# Editing a nanobody against a DUF1380 protein

The target is a DUF1380 domain-containing protein, and the site is a largely helical surface of aromatic, polar and charged side chains.

Target sequence: MPCLWRHTTKCLSWMPALRTKEKNMYGTCETLCRLLREQYPAETPLNLIVWSPADIEALADGMEYAVSEQDTRAVLARMDAIPEEQQLESGVSAGAVMDLIEQVKEAVPAVMVPADLLETLLTTAEQALWHREWTARDSNHPVPESVTRRLADAAKVRALLKK

Starting nanobody: QVQLQESGGGLVQAGGSLRLSCAASAATISDYRMGWYRQAPGKERAAAAAAYPNGGTDAADSVKGRFTISRDNAKNTVYLQMNSLKPEDTAVYYCAAADRGTAEYGYWGQGTQVTVSS

The two are predicted to dock like this:
């Protein structure tokens, strides 16, 4: 029922009329201000706990992660998905946010690509890599590590195409 | 594990021709990069030619225009057509295979001797 952030009200029996609002709110300052006005009468006293991009950046710096604007936006948005039960028991702690930063930095961004286009690009890349390998072998030099690594990458992509 | 067996070597006069075959078994070669290497007496093994899954090929400058690598996926076989042979082409010729995505040729045949007499 209750929320603190998009906003909280607790399952605590001391506040039965407060139980059902959005528990977390994510958005621009303008959007959030509008949502608060829509949810609460103007005279309602509120307590808000705000996480900003600067707060995420400061925490990430302490963790030795560089975060982009997109990373900070993703972390802030994911705070919205923290289960209501957890928020009621612990709130949104620095530890929870640190976990979200780690999840975002470990996530691999993906894009949708037509399979035919990907096959064409992959075939071109493979040909170039095989020729670079040949050039090394023809001159009696070791195959460059970059060629080895990119051939392995191409194999991973080719495995995706066979699904 | 692809297994490779060369054949077709032998003694030939300078200016002559030979065709080497490399029969593959235990796996199909359609996704393999196939190559021919040779080792002359007292020398290190050197690349001669390669054939790629997409139909491209490479050849060492010393054999360009004289040696042609080809593959027949239906017969699971790779060929090396050697024309205008010279005494310096005398070597043991090895067939080799590498998975499409690896940098190393991991599978090798036993080799077949080619001897070119003057």
């Amino acid at each position: 029922m209750p929320c603190l952030w998009r906003h909280t009200t607790k399952c605590l029996s001391w506040m039965p009329a407060l139980r059902t609002k959005e528990k977390n709110m994510y958005g621009t300052c303008e959007t959030l201000c509008r949502l608060l006005r829509e949810q609460y009468p103007a005279e309602t006293p509120l307590n808000l706990i705000v996480w900003s991009p600067a707060d995420i950046e400061a925490l990430a710096d302490g963790m030795e992660y560089a975060v982009s604007e997109q990373d900070t936006r993703a972390v802030l948005a994911r705070m919205d998905a923290i289960p209501e039960e957890q928020q009621l028991e612990s709130g949104v702690s620095a530890g929870a946010v640190m976990d979200l930063i780690e999840q975002v930095k470990e996530a691999v961004p993906a894009v949708m690509v037509p399979a035919d286009l990907l096959e064409t690009l992959l075939t071109t890349a493979e040909q170039a890599l095989w020729h670079r390998e040949w050039t090394a072998r023809d001159s009696n030099h070791p195959v460059p590590e970059s060629v080895t690594r990119r051939l392995a990458d191409a194999a991973k992509v080719r495995a995706l195409l066979k699904k | 594990q692809v297994q490779l067996q060369e054949s077709g070597g032998g003694l030939v006069q300078a200016g002559g021709s030979l065709r080497l075959s490399c029969a593959a078994s235990a796996a199909t070669i359609s996704d393999y990069r196939m190559g021919w290497y040779r080792q002359a007496p007292g020398k290190e093994r050197a690349a001669a030619a390669a054939a790629y899954p997409n139909g491209g090929t490479d050849a060492a400058d010393s054999v360009k225009g004289r040696f042609t690598i080809s593959r027949d996926n239906a017969k699971n076989t790779v060929y090396l057509q050697m024309n205008s042979l010279k005494p310096e082409d005398t070597a043991v010729y090895y067939c080799a295979a590498a998975d499409r995505g690896t940098a190393e040729y991991g599978y090798w045949g036993q080799g077949t001797q080619v001897t070119v007499s003057s």

Numbering runs sequentially along each chain and follows no antibody scheme. The site includes the target's Trp130 and Trp134, along with Glu126, Gln127, His131, Glu133 and Arg137. All structures and binding effects here are computed, and none is measured in a laboratory. Each variant is compared with the template, the best design so far.

## 1. R33G and R100Y

Problem: Do R33G and R100Y together push predicted affinity up or down?

Solution: Far down. In the template, the binder's Arg33 (CDR1) and Arg100 (CDR3) lie against target Trp130 and form salt bridges with Glu133 and Glu126, respectively. The variant cannot be placed reliably on the target, so there are no new contacts to read, and neither edit can be blamed alone. Both arginines stay.

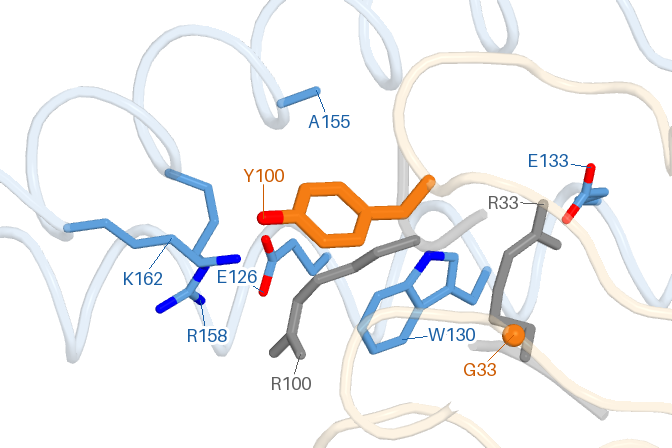
R33G and R100Y, with old side chains gray, new ones orange, and target Glu126, Trp130, Glu133, Ala155, Arg158 and Lys162 blue. Throughout, dashed lines are the polar contacts of just the one model drawn; the text follows the consensus of the predictions, so the two can differ.

## 2. E104W

Problem: Is the E104W variant predicted to hold the target more tightly?

Solution: Seemingly not; its modelled grip stays similar. Glu104 in CDR3 only grazes target Arg137, and tryptophan merely brushes Arg137 and Glu133. The large ring apparently finds little to rest on, and the template stands.

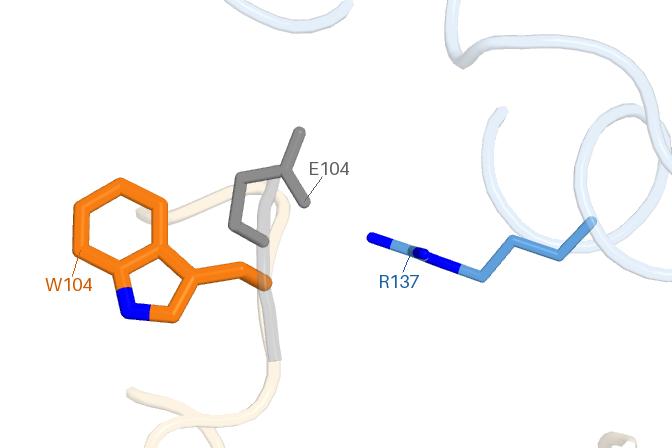
E104W beside target Arg137.

## 3. A59V

Problem: Can you tell me whether A59V makes this a weaker binder in the prediction?

Solution: Not weaker; it is predicted to be stronger, in fact. Alanine and valine at this CDR2 position both make only glancing contact with target Trp134, so the contacts do not explain the gain. Val59 joins the template.

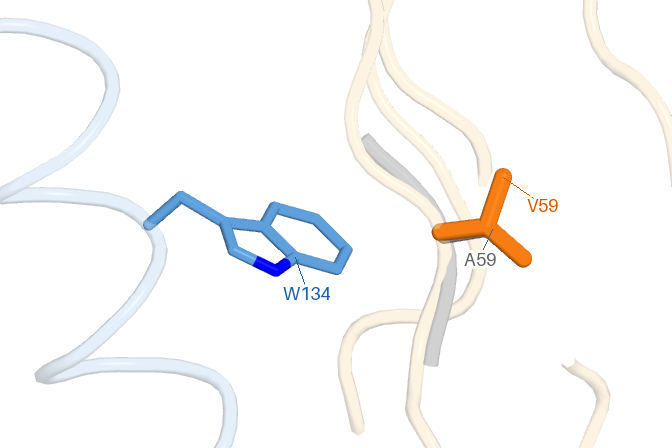
A59V beside target Trp134.

## 4. A50V

Problem: The A50V variant and the template are predicted to bind about equally. True or false?

Solution: True, about equally. Ala50 in CDR2 already rests against target Trp134, and valine does likewise, while the binder's Tyr105 settles against target Arg137. The extra hydrophobic bulk seems to add little, and the edit is dropped.

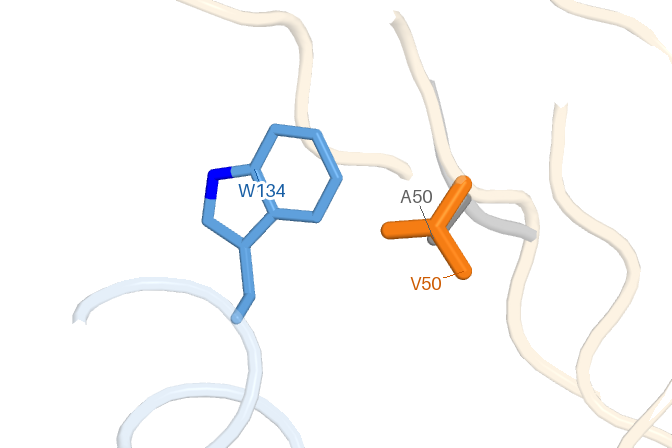
A50V beside target Trp134.

## 5. E104Q

Problem: Is predicted binding better after E104Q, or not?

Solution: Not better; essentially unchanged. Glutamine removes the negative charge and skims target Arg137 just as glutamate does. Together with E104W, this suggests that neither charge nor size matters much here. Glu104 stays.

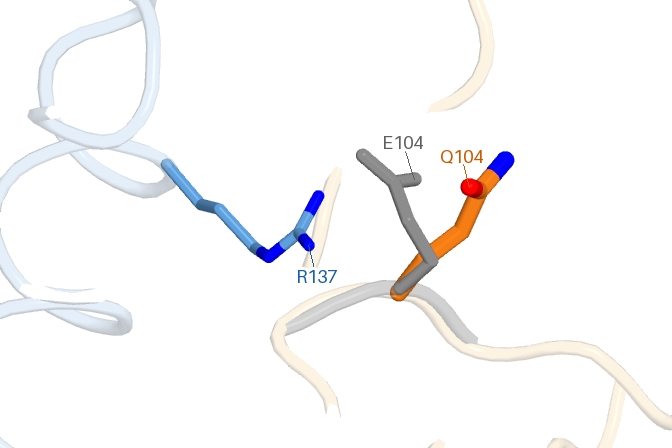
E104Q beside target Arg137.

## 6. D58G

Problem: Which way do you think D58G moves computed affinity?

Solution: Down. Asp58 in CDR2 hydrogen-bonds to target His131 and leans on Trp134. Glycine, with no side chain, loses the bond and hardly reaches the ring, which probably explains the decline. The binder's Arg100 also loses its backbone hydrogen bond to target Trp130, although Tyr105 gains packing against Arg137. The template stands.

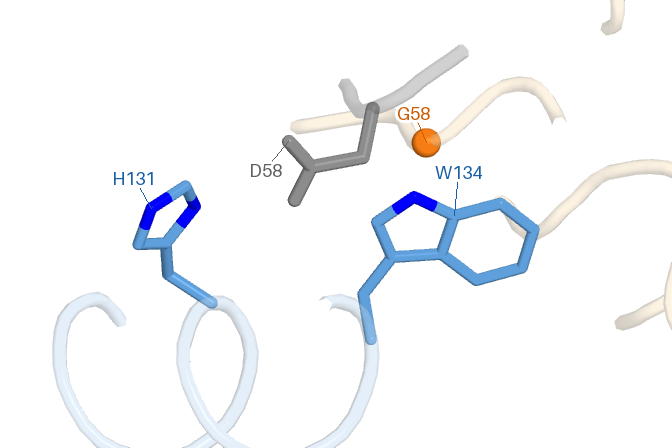
D58G with target His131 and Trp134.

## 7. Y52M

Problem: Does the Y52M variant have a tighter modelled hold on the target?

Solution: Seemingly not; its predicted grip loosens. Both side chains at this CDR2 position lie against target Trp130, but a flat aromatic ring may suit that surface better than a flexible chain. The binder's nearby Asn54 also loses its packing against target Gln127. Tyr52 stays.

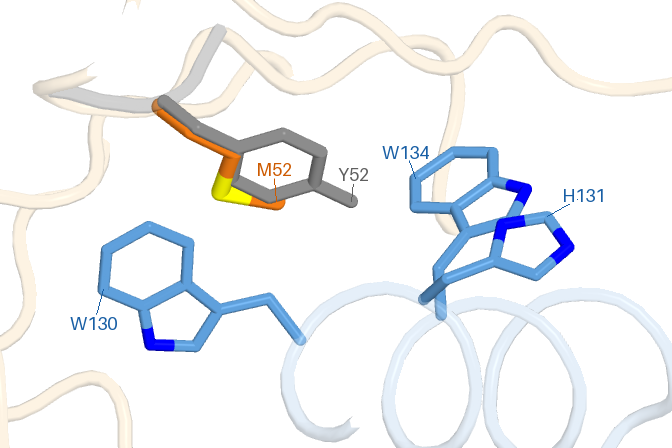
Y52M with target Trp130, His131 and Trp134.

## 8. D58E

Problem: Might you tell me whether D58E weakens predicted binding?

Solution: It strengthens predicted binding, in fact. Glutamate keeps aspartate's hydrogen bond to target His131 and its contact with Trp134, while the binder's Tyr52 gains a hydrogen bond to the backbone of target Trp130. The extra methylene may let CDR2 settle more comfortably. Glu58 is carried forward.

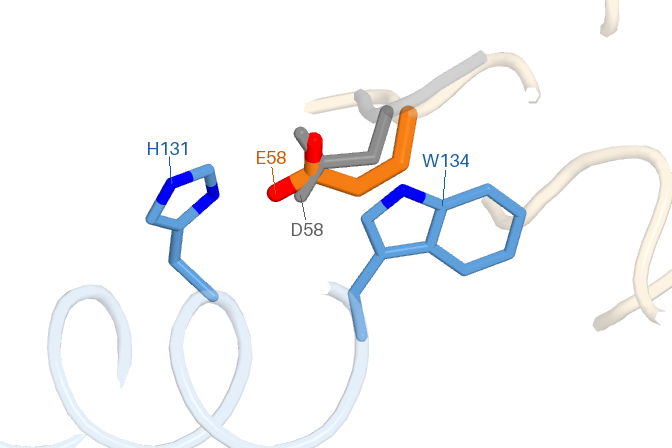
D58E with target His131 and Trp134.

## 9. G101N

Problem: The G101N variant roughly matches the template in computed binding. True or false?

Solution: True. Gly101 in CDR3 lightly touches target Leu151, Ala152 and Ala155, whereas asparagine hydrogen-bonds to Glu126 and fits against Ala154 and Ala155. The cost of taking a polar amide out of water may offset these contacts. Gly101 stays.

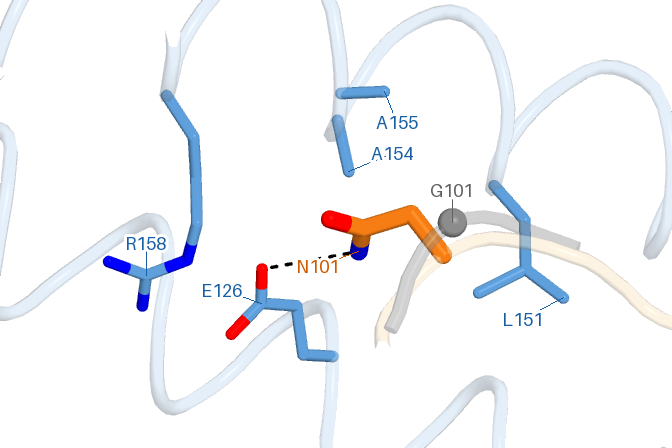
G101N with target Glu126, Leu151, Ala154, Ala155 and Arg158.

## 10. E58Y and Y105N

Problem: Is modelled binding better after E58Y and Y105N, or not?

Solution: No, it is predicted to be far worse. Tyr58 spreads across target His131, Trp134, Thr135 and Asp138, trading glutamate's hydrogen bond to His131 for one to Asp138. In CDR3, Tyr105 grazes target Glu133 and Arg137, and asparagine grazes only Arg137.

New packing appears elsewhere too, including binder Tyr37 against target Trp134, so a broader contact need not be a better one. Losing the acid at 58 or the ring at 105 could be responsible, but this variant cannot separate them. Neither edit is kept.

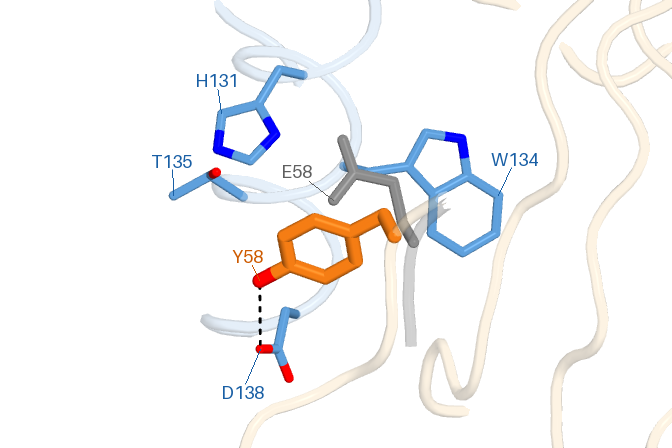
E58Y with target His131, Trp134, Thr135 and Asp138.

## 11. Y105W

Problem: I'd welcome your opinion: does Y105W push predicted affinity up or down?

Solution: Up. Where tyrosine only brushes target Glu133 and Arg137, tryptophan hydrogen-bonds to Glu133, plausibly because its ring NH is better placed to meet the acid. The binder's Glu58 also gains packing against target His131. Trp105 enters the template.

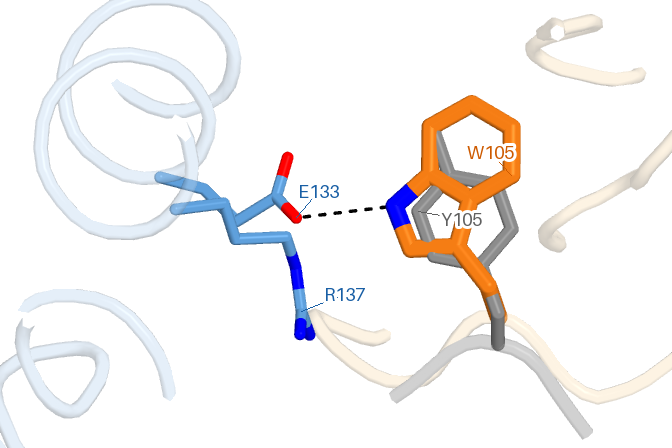
Y105W with target Glu133 and Arg137.

## 12. R33M

Problem: Is the R33M variant expected to grip the target more tightly?

Solution: Seemingly not; its predicted grip loosens greatly. Methionine keeps arginine's contact with target Trp130 but cannot form the salt bridge to Glu133. The binder's Tyr52 and Arg100 also lose their hydrogen bonds with Trp130, and Asn54 loses its bond to Gln127 while gaining contact with Trp130. This wider disturbance may matter more than the charge itself. Arg33 stays.

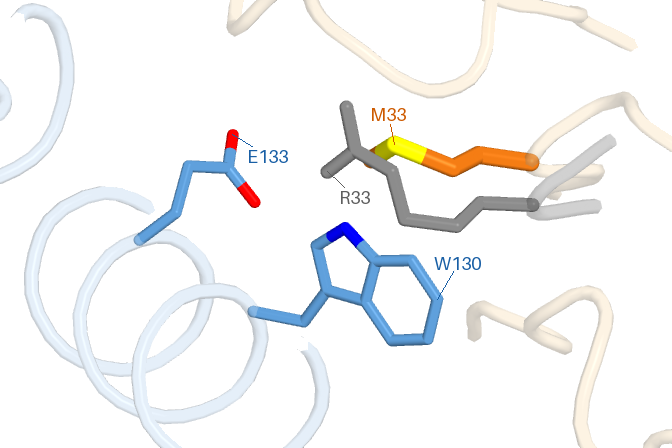
R33M with target Trp130 and Glu133.

## 13. A50H and N54D

Problem: Would you say that A50H with N54D gives a weaker predicted binder?

Solution: Not weaker; it is computed to be stronger. His50 lies against target Trp134 as alanine does, perhaps offering a broader face. Asp54, also in CDR2, keeps asparagine's hydrogen bond and packing with target Gln127 but no longer rests on Thr123.

Elsewhere, the binder's Ala60 meets target Trp134 and Ala103 meets Glu133, while Glu58 loses its packing against His131. Neither edit can be credited alone, and both are carried forward.

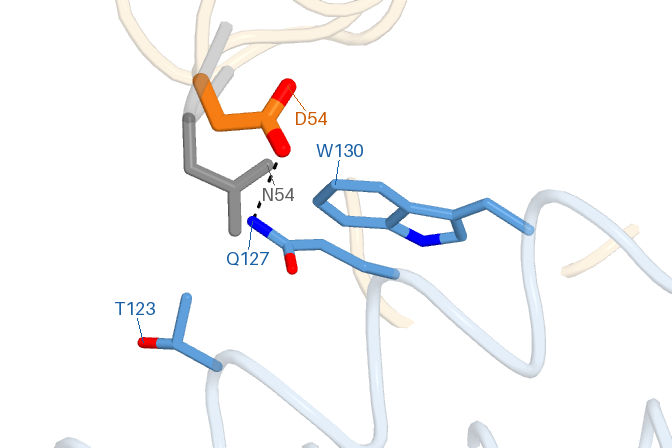
N54D with target Thr123, Gln127 and Trp130.

## 14. R33N

Problem: The R33N variant and the template have about the same predicted affinity. True or false?

Solution: True, about the same. Asparagine still lies against target Trp130, although the salt bridge to Glu133 goes, as does the hydrogen bond from binder Tyr52 to the Trp130 backbone. The bridge therefore looks dispensable in this template. A small polar residue may suit the position better than methionine, or the intervening CDR2 edits may cushion the loss. Arg33 remains.

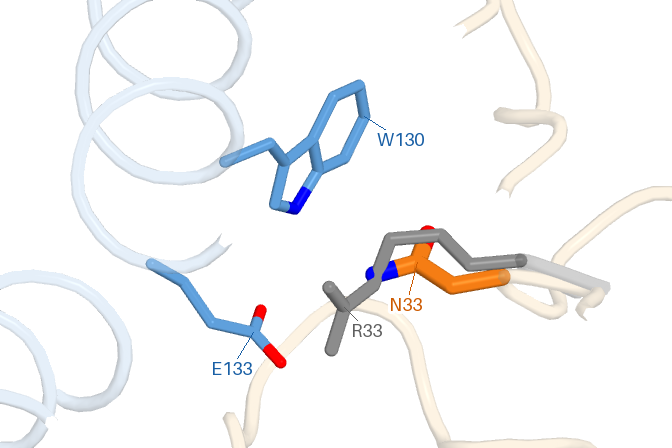
R33N with target Trp130 and Glu133.

## 15. W105I

Problem: Is computed binding better after W105I, or not?

Solution: No, it is predicted to be worse. Isoleucine presses against target Arg137, but its side chain cannot replace tryptophan's hydrogen bond to Glu133. The binder's Ala103 also shifts its packing from target Glu133 to Thr148. Hydrophobic contact alone seems a poor substitute, and Trp105 stays.

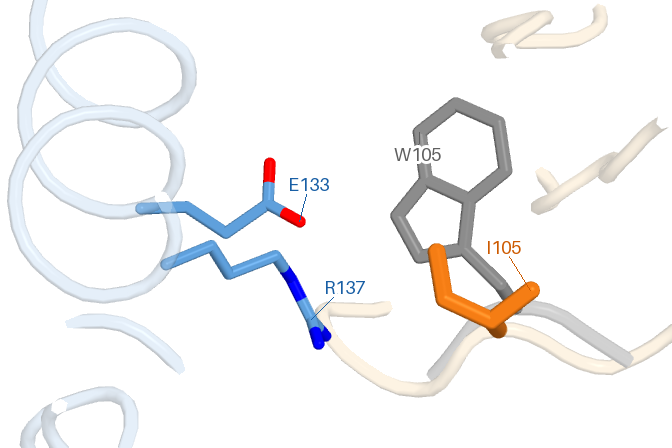
W105I with target Glu133 and Arg137.

## What the predictions favor

The best design carries A50H, N54D, D58E, A59V and Y105W. It is predicted to bind far better than the starting nanobody, and its interface is modelled with confidence.

Final sequence: QVQLQESGGGLVQAGGSLRLSCAASAATISDYRMGWYRQAPGKERAAAAHAYPDGGTEVADSVKGRFTISRDNAKNTVYLQMNSLKPEDTAVYYCAAADRGTAEWGYWGQGTQVTVSS

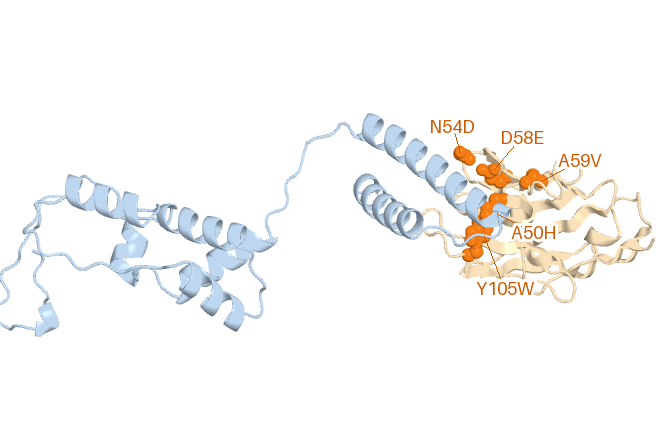
The whole final complex, with the target pale blue, the binder pale orange and side chains that differ from the start as orange spheres.

The predictions favor a binder that covers the target's Trp130 and Trp134 and meets the polar groups around them. The binder's Arg33, Tyr52, Pro53 and Arg100 surround Trp130, with Arg100 also pairing with target Glu126. Its Ala47, His50, Glu58 and Ala60 cover Trp134.

On the binder, the favored choices are an aromatic ring at 52, glutamate at 58 to reach target His131, and tryptophan at 105 to donate a hydrogen bond to target Glu133. His50 and Asp54 are favored as a pair, and Val59 helps for reasons the contacts leave open. Position 33 accepts arginine or, in the final template, asparagine, while the edits tried at 101 and 104 make little difference.

The predictions argue against methionine at 33 or 52, glycine at 58, isoleucine at 105, and the pairs R33G with R100Y and E58Y with Y105N. Above all, they discourage trading the hydrogen-bonding side chains of this interface for hydrophobic packing alone.